# Side chains at the interface of an AAA family ATPase binder

The binder covers a surface on an alphaproteobacterial AAA family ATPase where helices form a largely nonpolar patch beside more polar helix and loop residues. The structures and binding outcomes here are model predictions, and none has been measured experimentally.

Target sequence: MSLLLCFSGQIGSGKSSVSIAVAAALGCRRTGFGDYLRSEIARLGGDPNDRKALQDLGQKRVEDDSAAFCRDVLAAGGFQAGDDFVIDGIRHVAIFEILATVGKPSEARLLYLGAPETTRNVRVQSRDDAQDFVRASTHHVETELQDALPQRADAVIDADQPFDRVVADCLELVRSWQ

Starting binder, 67 residues: MTREEIVREAREFMRREFPDLDEFRRLSDRKIRAIFGNGDGALLAFRPYFAEHPEELRALVRFLARQ

Predicted starting complex, target first:
Amino acid sequence: MSLLLCFSGQIGSGKSSVSIAVAAALGCRRTGFGDYLRSEIARLGGDPNDRKALQDLGQKRVEDDSAAFCRDVLAAGGFQAGDDFVIDGIRHVAIFEILATVGKPSEARLLYLGAPETTRNVRVQSRDDAQDFVRASTHHVETELQDALPQRADAVIDADQPFDRVVADCLELVRSWQ
Amino acid sequence: MTREEIVREAREFMRREFPDLDEFRRLSDRKIRAIFGNGDGALLAFRPYFAEHPEELRALVRFLARQ
């Protein structure tokens, strides 16, 4: 069974680095919504570290046509139907559901990286987290990332472990789904 | 930037900021691009990030070197 492995997680969980390691261990390609948006900002002459520009572009793409956005991110990463593939930066349940549809026949699975005891109660709500959120309104993106995504996820991985242990836990789950 | 230039810039960054990380010298160009991206935007974004999160980068590099 081919997997479209989707990563989400709490801000600061190391999800991007973990997804890079997992893709390398599986021998498959990887992309991310963040990678795509930074590349688009840079192509337009903007600053790829501009958190507001990244957030605004992501929000606009979700609002304009979420399915087209998902297809564009996958295509930019070289995804082809039936591939094993890793995609990072999932911030909305609706985006995961679209990926599960457009990614067929690859089976989509959602991995959420976070601290188990704090998955529903993220203490830090700083403005520094804003670039990782796609918003319908100012404050509701944080709730989806804190609650809806770990509830929808096929597995929640404890990110408070050493890096190698987090990657090993992810790979163990991938083996169980193959 | 070309793929070759991305790797060259990444190696220069690592030589300057992480001179003691011998595992990086063993990484293939493909693995280096996996860390630092395939385009200008990713490289520009990840250099300051990893300067602020050195242990995350060390762990990722060590993992990739063992693959």
């Amino acid at each position: 069974m081919s997997l479209l492995l989707c990563f989400s997680g709490q801000i600061g969980s190391g999800k991007s680095s973990v997804s890079i390691a997992v893709a390398a261990a599986l021998g498959c390609r990887r992309t991310g919504f963040g990678d795509y948006l930074r590349s688009e900002i840079a192509r337009l002459g903007g600053d790829p570290n501009d958190r507001k520009a990244l957030q605004d572009l992501g929000q606009k793409r979700v609002e304009d046509d979420s399915a087209a956005f998902c297809r564009d991110v996958l295509a930019a990463g070289g995804f082809q139907a039936g591939d094993d593939f890793v995609i990072d930066g999932i911030r909305h349940v609706a985006i995961f559901e679209i990926l599960a549809t457009v990614g067929k026949p690859s089976e989509a699975r959602l991995l959420y990286l976070g601290a188990p005891e704090t998955t529903r109660n993220v203490r830090v709500q700083s403005r520094d987290d804003a670039q990782d959120f796609v918003r319908a309104s100012t404050h509701h993106v944080e709730t989806e990332l804190q609650d809806a995504l770990p509830q929808r996820a096929d597995a929640v991985i404890d990110a408070d472990q050493p890096f190698d242990r987090v990657v090993a836990d992810c790979l163990e789950l991938v083996r169980s789904w193959q | 930037m070309t793929r070759e230039e991305i790797v060259r810039e990444a190696r220069e960054f690592m030589r300057r900021e992480f001179p003691d990380l011998d595992e990086f010298r063993r990484l293939s160009d493909r693995k280096i691009r996996a860390i630092f991206g395939n385009g200008d935007g990713a490289l520009l974004a990840f250099r300051p990030y990893f300067a602020e999160h050195p242990e995350e980068l060390r762990a990722l590099v060590r993992f990739l070197a063992r693959q």

Binder helix 5 lies across target Ser17, Ile20, Ala21 and Phe163, while helix 4 reaches target Arg38 and Pro48. Residues belong to the binder unless marked as the target's. Each trial is compared with the best design so far, initially the starting binder.

## Helix 5 and the patch around target Ala21

Trial 1 makes the substitutions Leu60→Tyr and Phe63→Val. Leu60 rests against target Ser17, Ile20, Ala21 and Phe163, and Phe63 covers target Ala21, Ala25, Phe163 and Val167. Predicted binding is much weaker, and the model cannot place the binder reliably. Tyrosine may crowd the patch while valine leaves part of it uncovered.

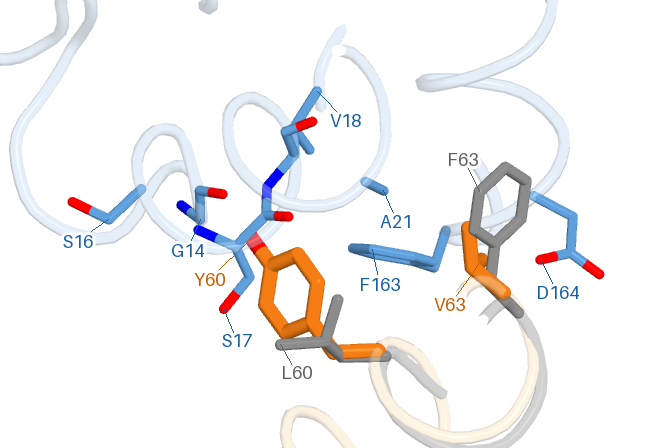
Leu60→Tyr and Phe63→Val laid onto the earlier pose near target Ser17, Ala21 and Phe163, with old side chains gray, new ones orange and target residues blue. In every panel, a dashed line is a polar contact in that particular model; the text goes by what most predictions agree on, which may be fewer bonds.

Trial 2 pairs Glu56→Gly with Leu64→Glu. Glu56 hydrogen-bonds to target Ser17, and Leu64 grazes target Ile20 and Ala24. The predicted effect is strongly negative, with no dependable pose. Glycine cannot make that side-chain bond and tends to loosen helices, while glutamate probably suits its nonpolar neighbors poorly.

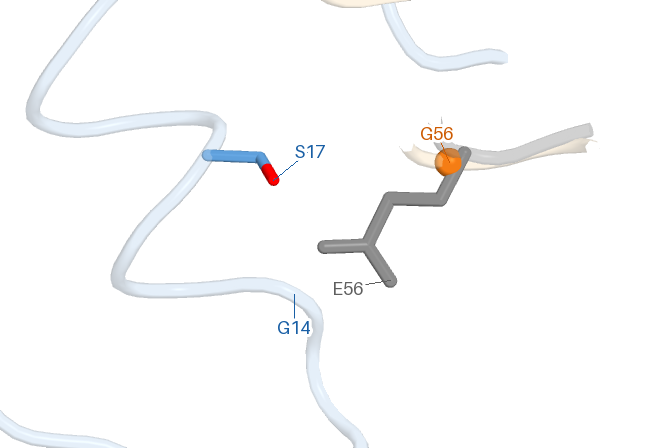
Glu56→Gly laid onto the earlier pose, beside target Gly14 and Ser17.

Trial 3 combines Phe46→Ser, at a contact with target Arg38, and Phe63→Arg, over target Ala21 and Val167. The variant is far less likely to bind, by the model, and its placement is uncertain. Losing both rings and bringing a charge onto a greasy surface could explain this.

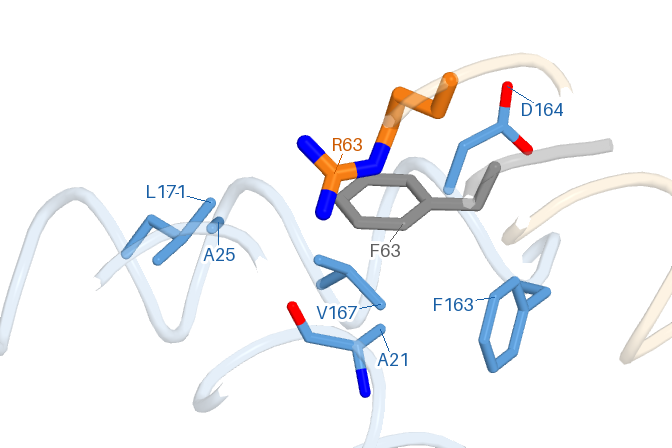
Phe63→Arg with target Ala21, Ala25, Phe163 and Val167.

Trial 4 tests Ala59→Phe and Leu60→His, both at residues touching target Phe163. It is predicted to bind much worse. No reliable pose emerges, but histidine is plausibly too polar for leucine's place, and the neighboring ring may add crowding.

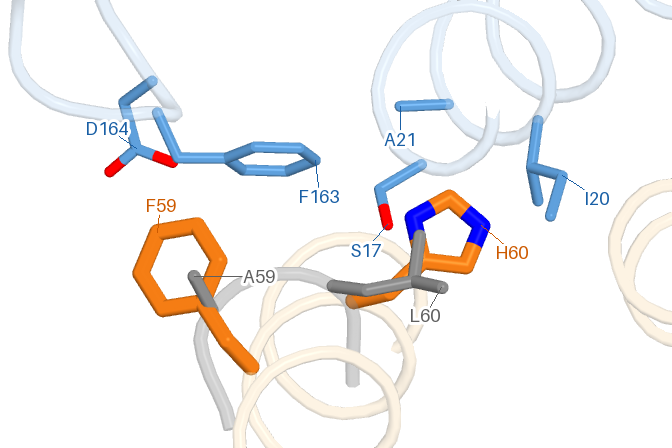
Ala59→Phe and Leu60→His near target Ile20, Ala21 and Phe163.

Trial 5 introduces Leu60→Phe in the middle of the patch and Leu64→Phe at its edge, by target Ala24. Predicted binding is far weaker, and the binder finds no clear position. Two rigid rings a helical turn apart may be too bulky here.

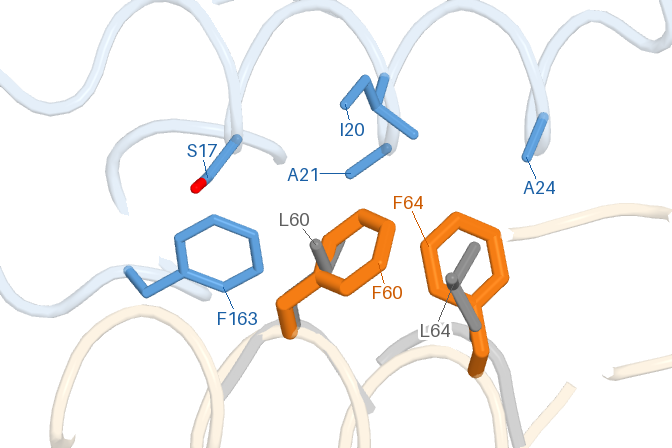
Leu60→Phe and Leu64→Phe near target Ile20, Ala21 and Ala24.

Trial 6 changes the same leucines, using Leu60→Phe and Leu64→Met. The predicted effect is negative. Phe60 keeps leucine's partners and Met64 lies against target Ile20, Ala21 and Ala24, but Glu56 loses its packing against target Ser17. The penalty is smaller than in trial 5, so alongside Phe60, flexible methionine seems to fit position 64 better than a ring.

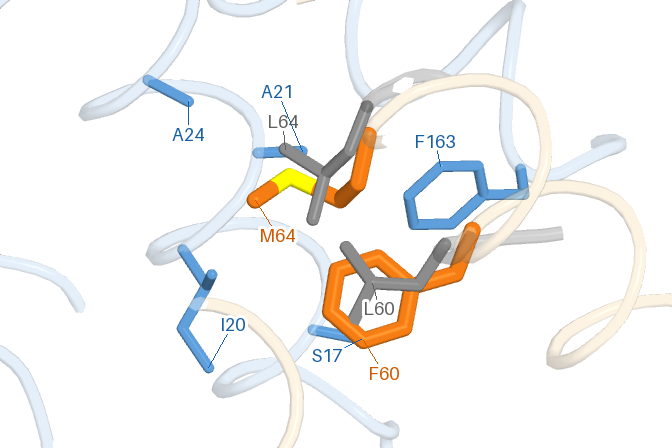
Leu60→Phe and Leu64→Met with target Ser17, Ile20, Ala21 and Ala24.

## The contacts with target Phe163 and Arg38

Trial 7 brings together Ile6→Phe, in helix 1 with no steady hold on the target, and Ala59→Glu, against target Phe163. The design is predicted to bind far worse. The pose shifts, though Glu59 still touches target Phe163 and Phe6 stays off the interface. These contacts do not explain the loss, but Phe6 might disturb the binder's own fold.

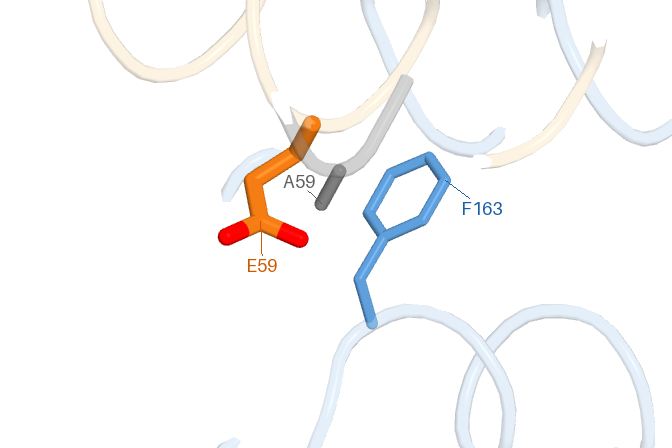
Ala59→Glu beside target Phe163.

Trial 8 again puts Ala59→Glu against target Phe163, now with Phe46→Leu at the contact with target Arg38. Predicted binding is stronger, and this becomes the best design so far. In a shifted pose, Leu46 and Ala45 meet target Asp35, Leu44 reaches target Arg43, and Pro48 meets the target's own Pro48. Glu59 keeps target Phe163, although Leu60 loses it and Glu56 loses its bond to target Ser17. The smaller leucine may let helix 4 settle differently. Glu59 is evidently acceptable here, but neither substitution is tested alone.

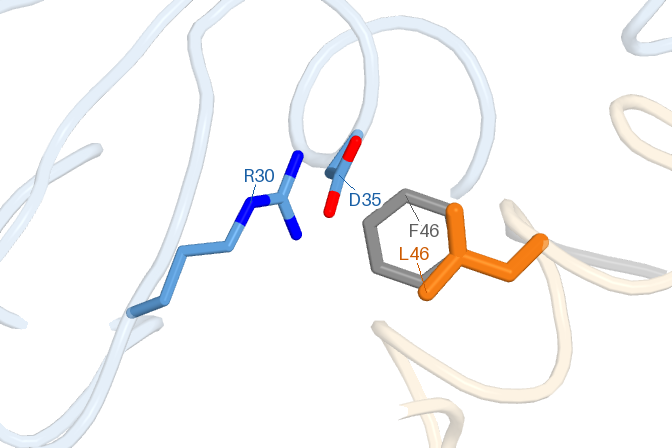
Phe46→Leu near target Arg30 and Asp35, with the old binder laid onto the new pose.

## Along helix 5 and out to Leu44

Trial 9, built on the Leu46 and Glu59 design, makes Leu60→Tyr and Arg66→Trp. Leu60 touches target Ser17, Ile20 and Ala21, and Arg66 forms a salt bridge with target Asp164. By the model, binding is much less likely, and no trustworthy pose appears. Tryptophan cannot preserve the charge pair, and tyrosine may be too large.

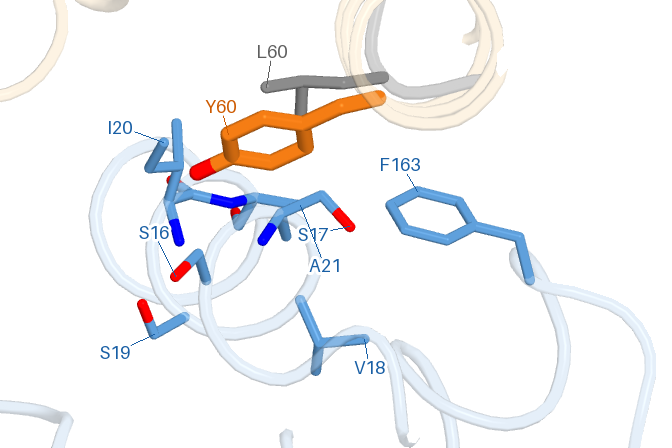
Leu60→Tyr laid onto the earlier pose near target Ser17, Ile20 and Ala21.

Trial 10 tries Glu56→Ala and Leu64→Met. Glu56 now only brushes target Gly14, Ser16 and Ser17, as Leu64 does target Ala24. The predicted effect is large and negative. Met64 sits more firmly on target Ala24 and Ala56 just reaches target Ser17, while Leu44, Leu46 and Pro48 lose the contacts gained in trial 8. Small changes on helix 5 may thus unseat helix 4.

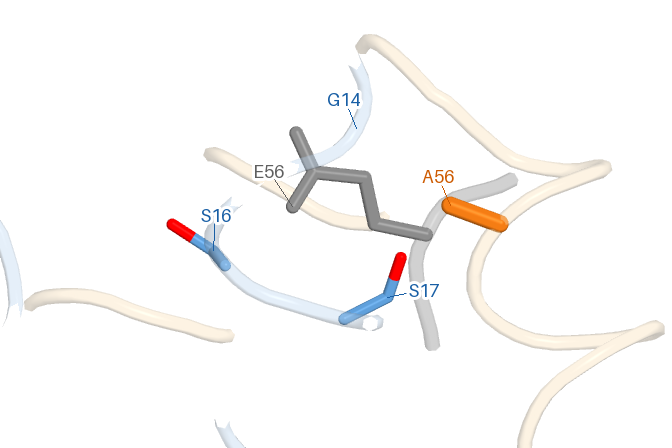
Glu56→Ala beside target Gly14, Ser16 and Ser17.

Trial 11 combines Leu44→Lys and Phe63→Val. Leu44 lies against target Ser39, Ala42 and Arg43, and Phe63 spans target Ala21, Phe163, Asp164 and Val167. Predicted binding is much weaker. The pose moves, Lys44 merely skims target Pro48 and Asn49, and Val63 loses target Ala21 and Val167. Valine seems too short to bridge the patch, and lysine may be repelled by nearby target arginines.

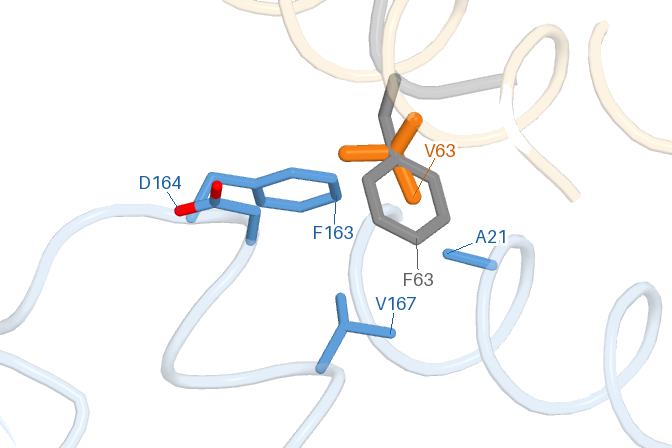
Phe63→Val with target Ala21, Phe163, Asp164 and Val167.

Trial 12 alters two residues touching target Phe163, through Glu59→Asp and Phe63→Ile. The variant is predicted to bind much worse and cannot be positioned with confidence. Both side chains have less reach and probably cover less of the target's ring.

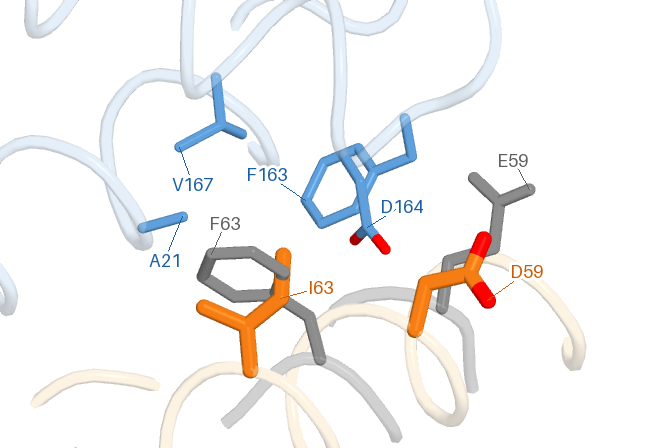
Glu59→Asp and Phe63→Ile near target Ala21, Phe163 and Val167.

## The loop at target Asn49 and the helix at target Ser17

Trial 13 makes Pro48→Ala and Ala51→Leu. The binder's Pro48 touches target Pro48 and forms a backbone hydrogen bond to target Asn49, while Ala51 has no lasting target contact. The predicted effect is positive, so both substitutions are carried forward. Ala48 keeps both interactions, and Leu51 stays off the target. Leu44 trades target Arg43 for target Pro48, Phe50 gains target Ile20, and Glu56 regains its bond to target Ser17. The benefit looks indirect, perhaps from a helix 4 relaxed by losing proline or supported by the added leucine.

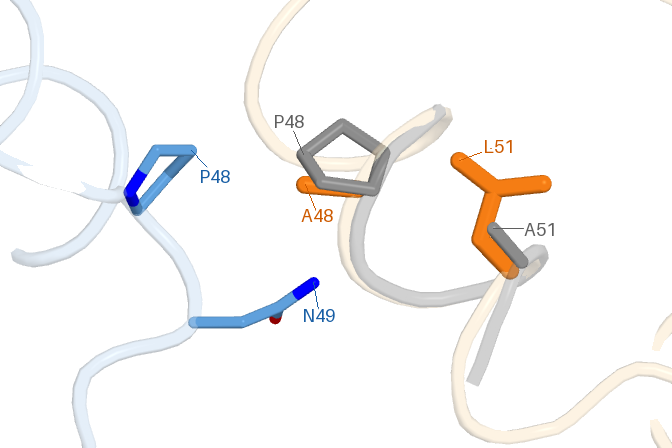
Pro48→Ala and Ala51→Leu near target Pro48 and Asn49.

Trial 14 pairs Tyr49→Leu with Glu56→Tyr. Tyr49 rests on target Ser16 and Arg38, while Glu56 touches target Gly14 and hydrogen-bonds to target Ser17. This design is far less likely to bind, by the model. Leu49 only grazes target Ser16, Tyr56 touches target Gly14 and Ser17 without the hydrogen bond, and helix 4 loses target Asp35 and Asn49. The original polar side chains probably help hold both helices in place.

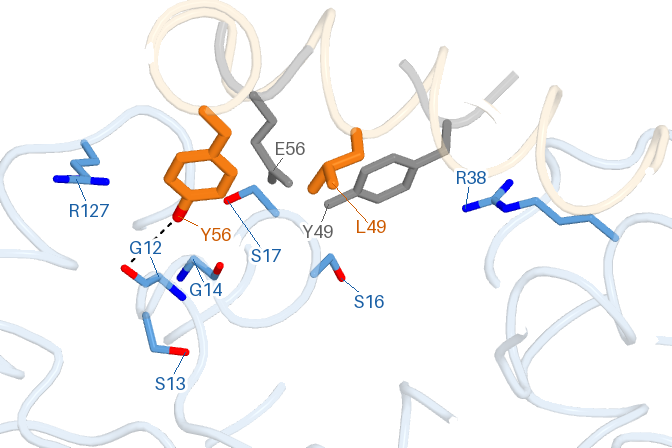
Tyr49→Leu and Glu56→Tyr near target Gly14, Ser16, Ser17 and Arg38.

Trial 15 tests Leu60→Val, over target Ser17, Ile20 and Ala21, with Phe63→Tyr, between target Ala21 and Val167. Predicted binding is about the same, and neither substitution is kept. Val60 trades target Ser17 for target Phe163, and Tyr63 retains all of phenylalanine's partners. A compact nonpolar residue next to an aromatic ring apparently still suits the patch.

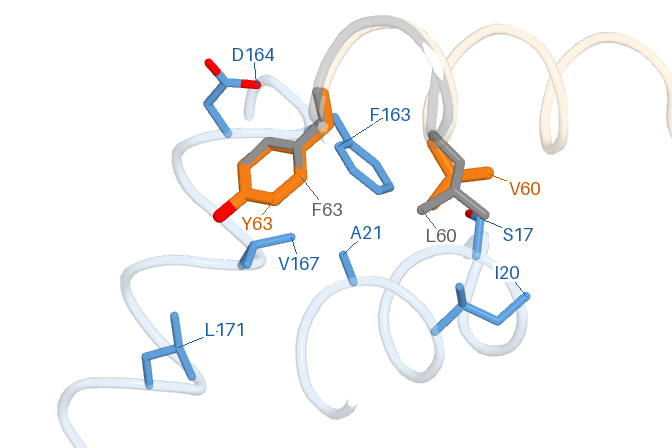
Leu60→Val and Phe63→Tyr with target Ile20, Ala21, Phe163 and Val167.

## What the target's surface asks for

The best design overall comes from trial 13 and carries Phe46→Leu, Pro48→Ala, Ala51→Leu and Ala59→Glu. It is predicted to bind far better than the start, with a confidently modelled interface.

Final binder: MTREEIVREAREFMRREFPDLDEFRRLSDRKIRAIFGNGDGALLALRAYFLEHPEELRELVRFLARQ

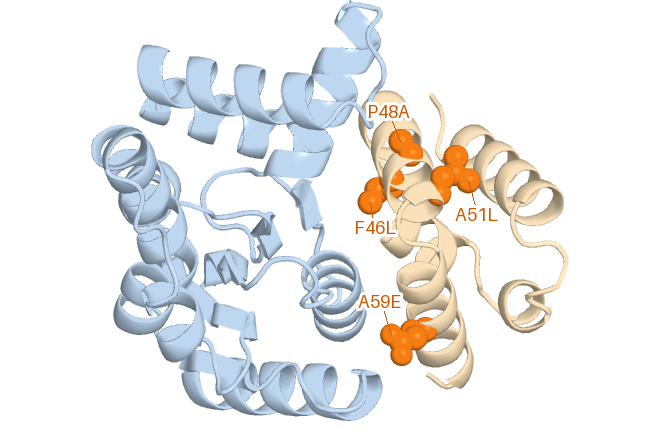
The final complex, with the target pale blue, the binder pale orange and side chains that differ from the start as orange spheres.

On helix 5, the predictions favor a modest aliphatic side chain at 60 against target Ile20 and Ala21, and an aromatic ring at 63 reaching target Phe163 and Val167. Around these, they favor keeping Glu56 by target Ser17, Glu59 against target Phe163 and Arg66 paired with target Asp164.

On helix 4, they favor Leu44 by target Ala42 and Pro48, Ala45 and Leu46 against target Asp35, and Tyr49 across target Ser16 and Arg38. Ala48, accompanied by Leu51, supplies a backbone bond to target Asn49, and Phe50 adds nonpolar contact with target Ile20.

The predictions argue against rings at 60, valine, isoleucine or arginine at 63, lysine at 44, and giving up Glu56. Since every substitution comes with a partner, these preferences for single positions remain inferences.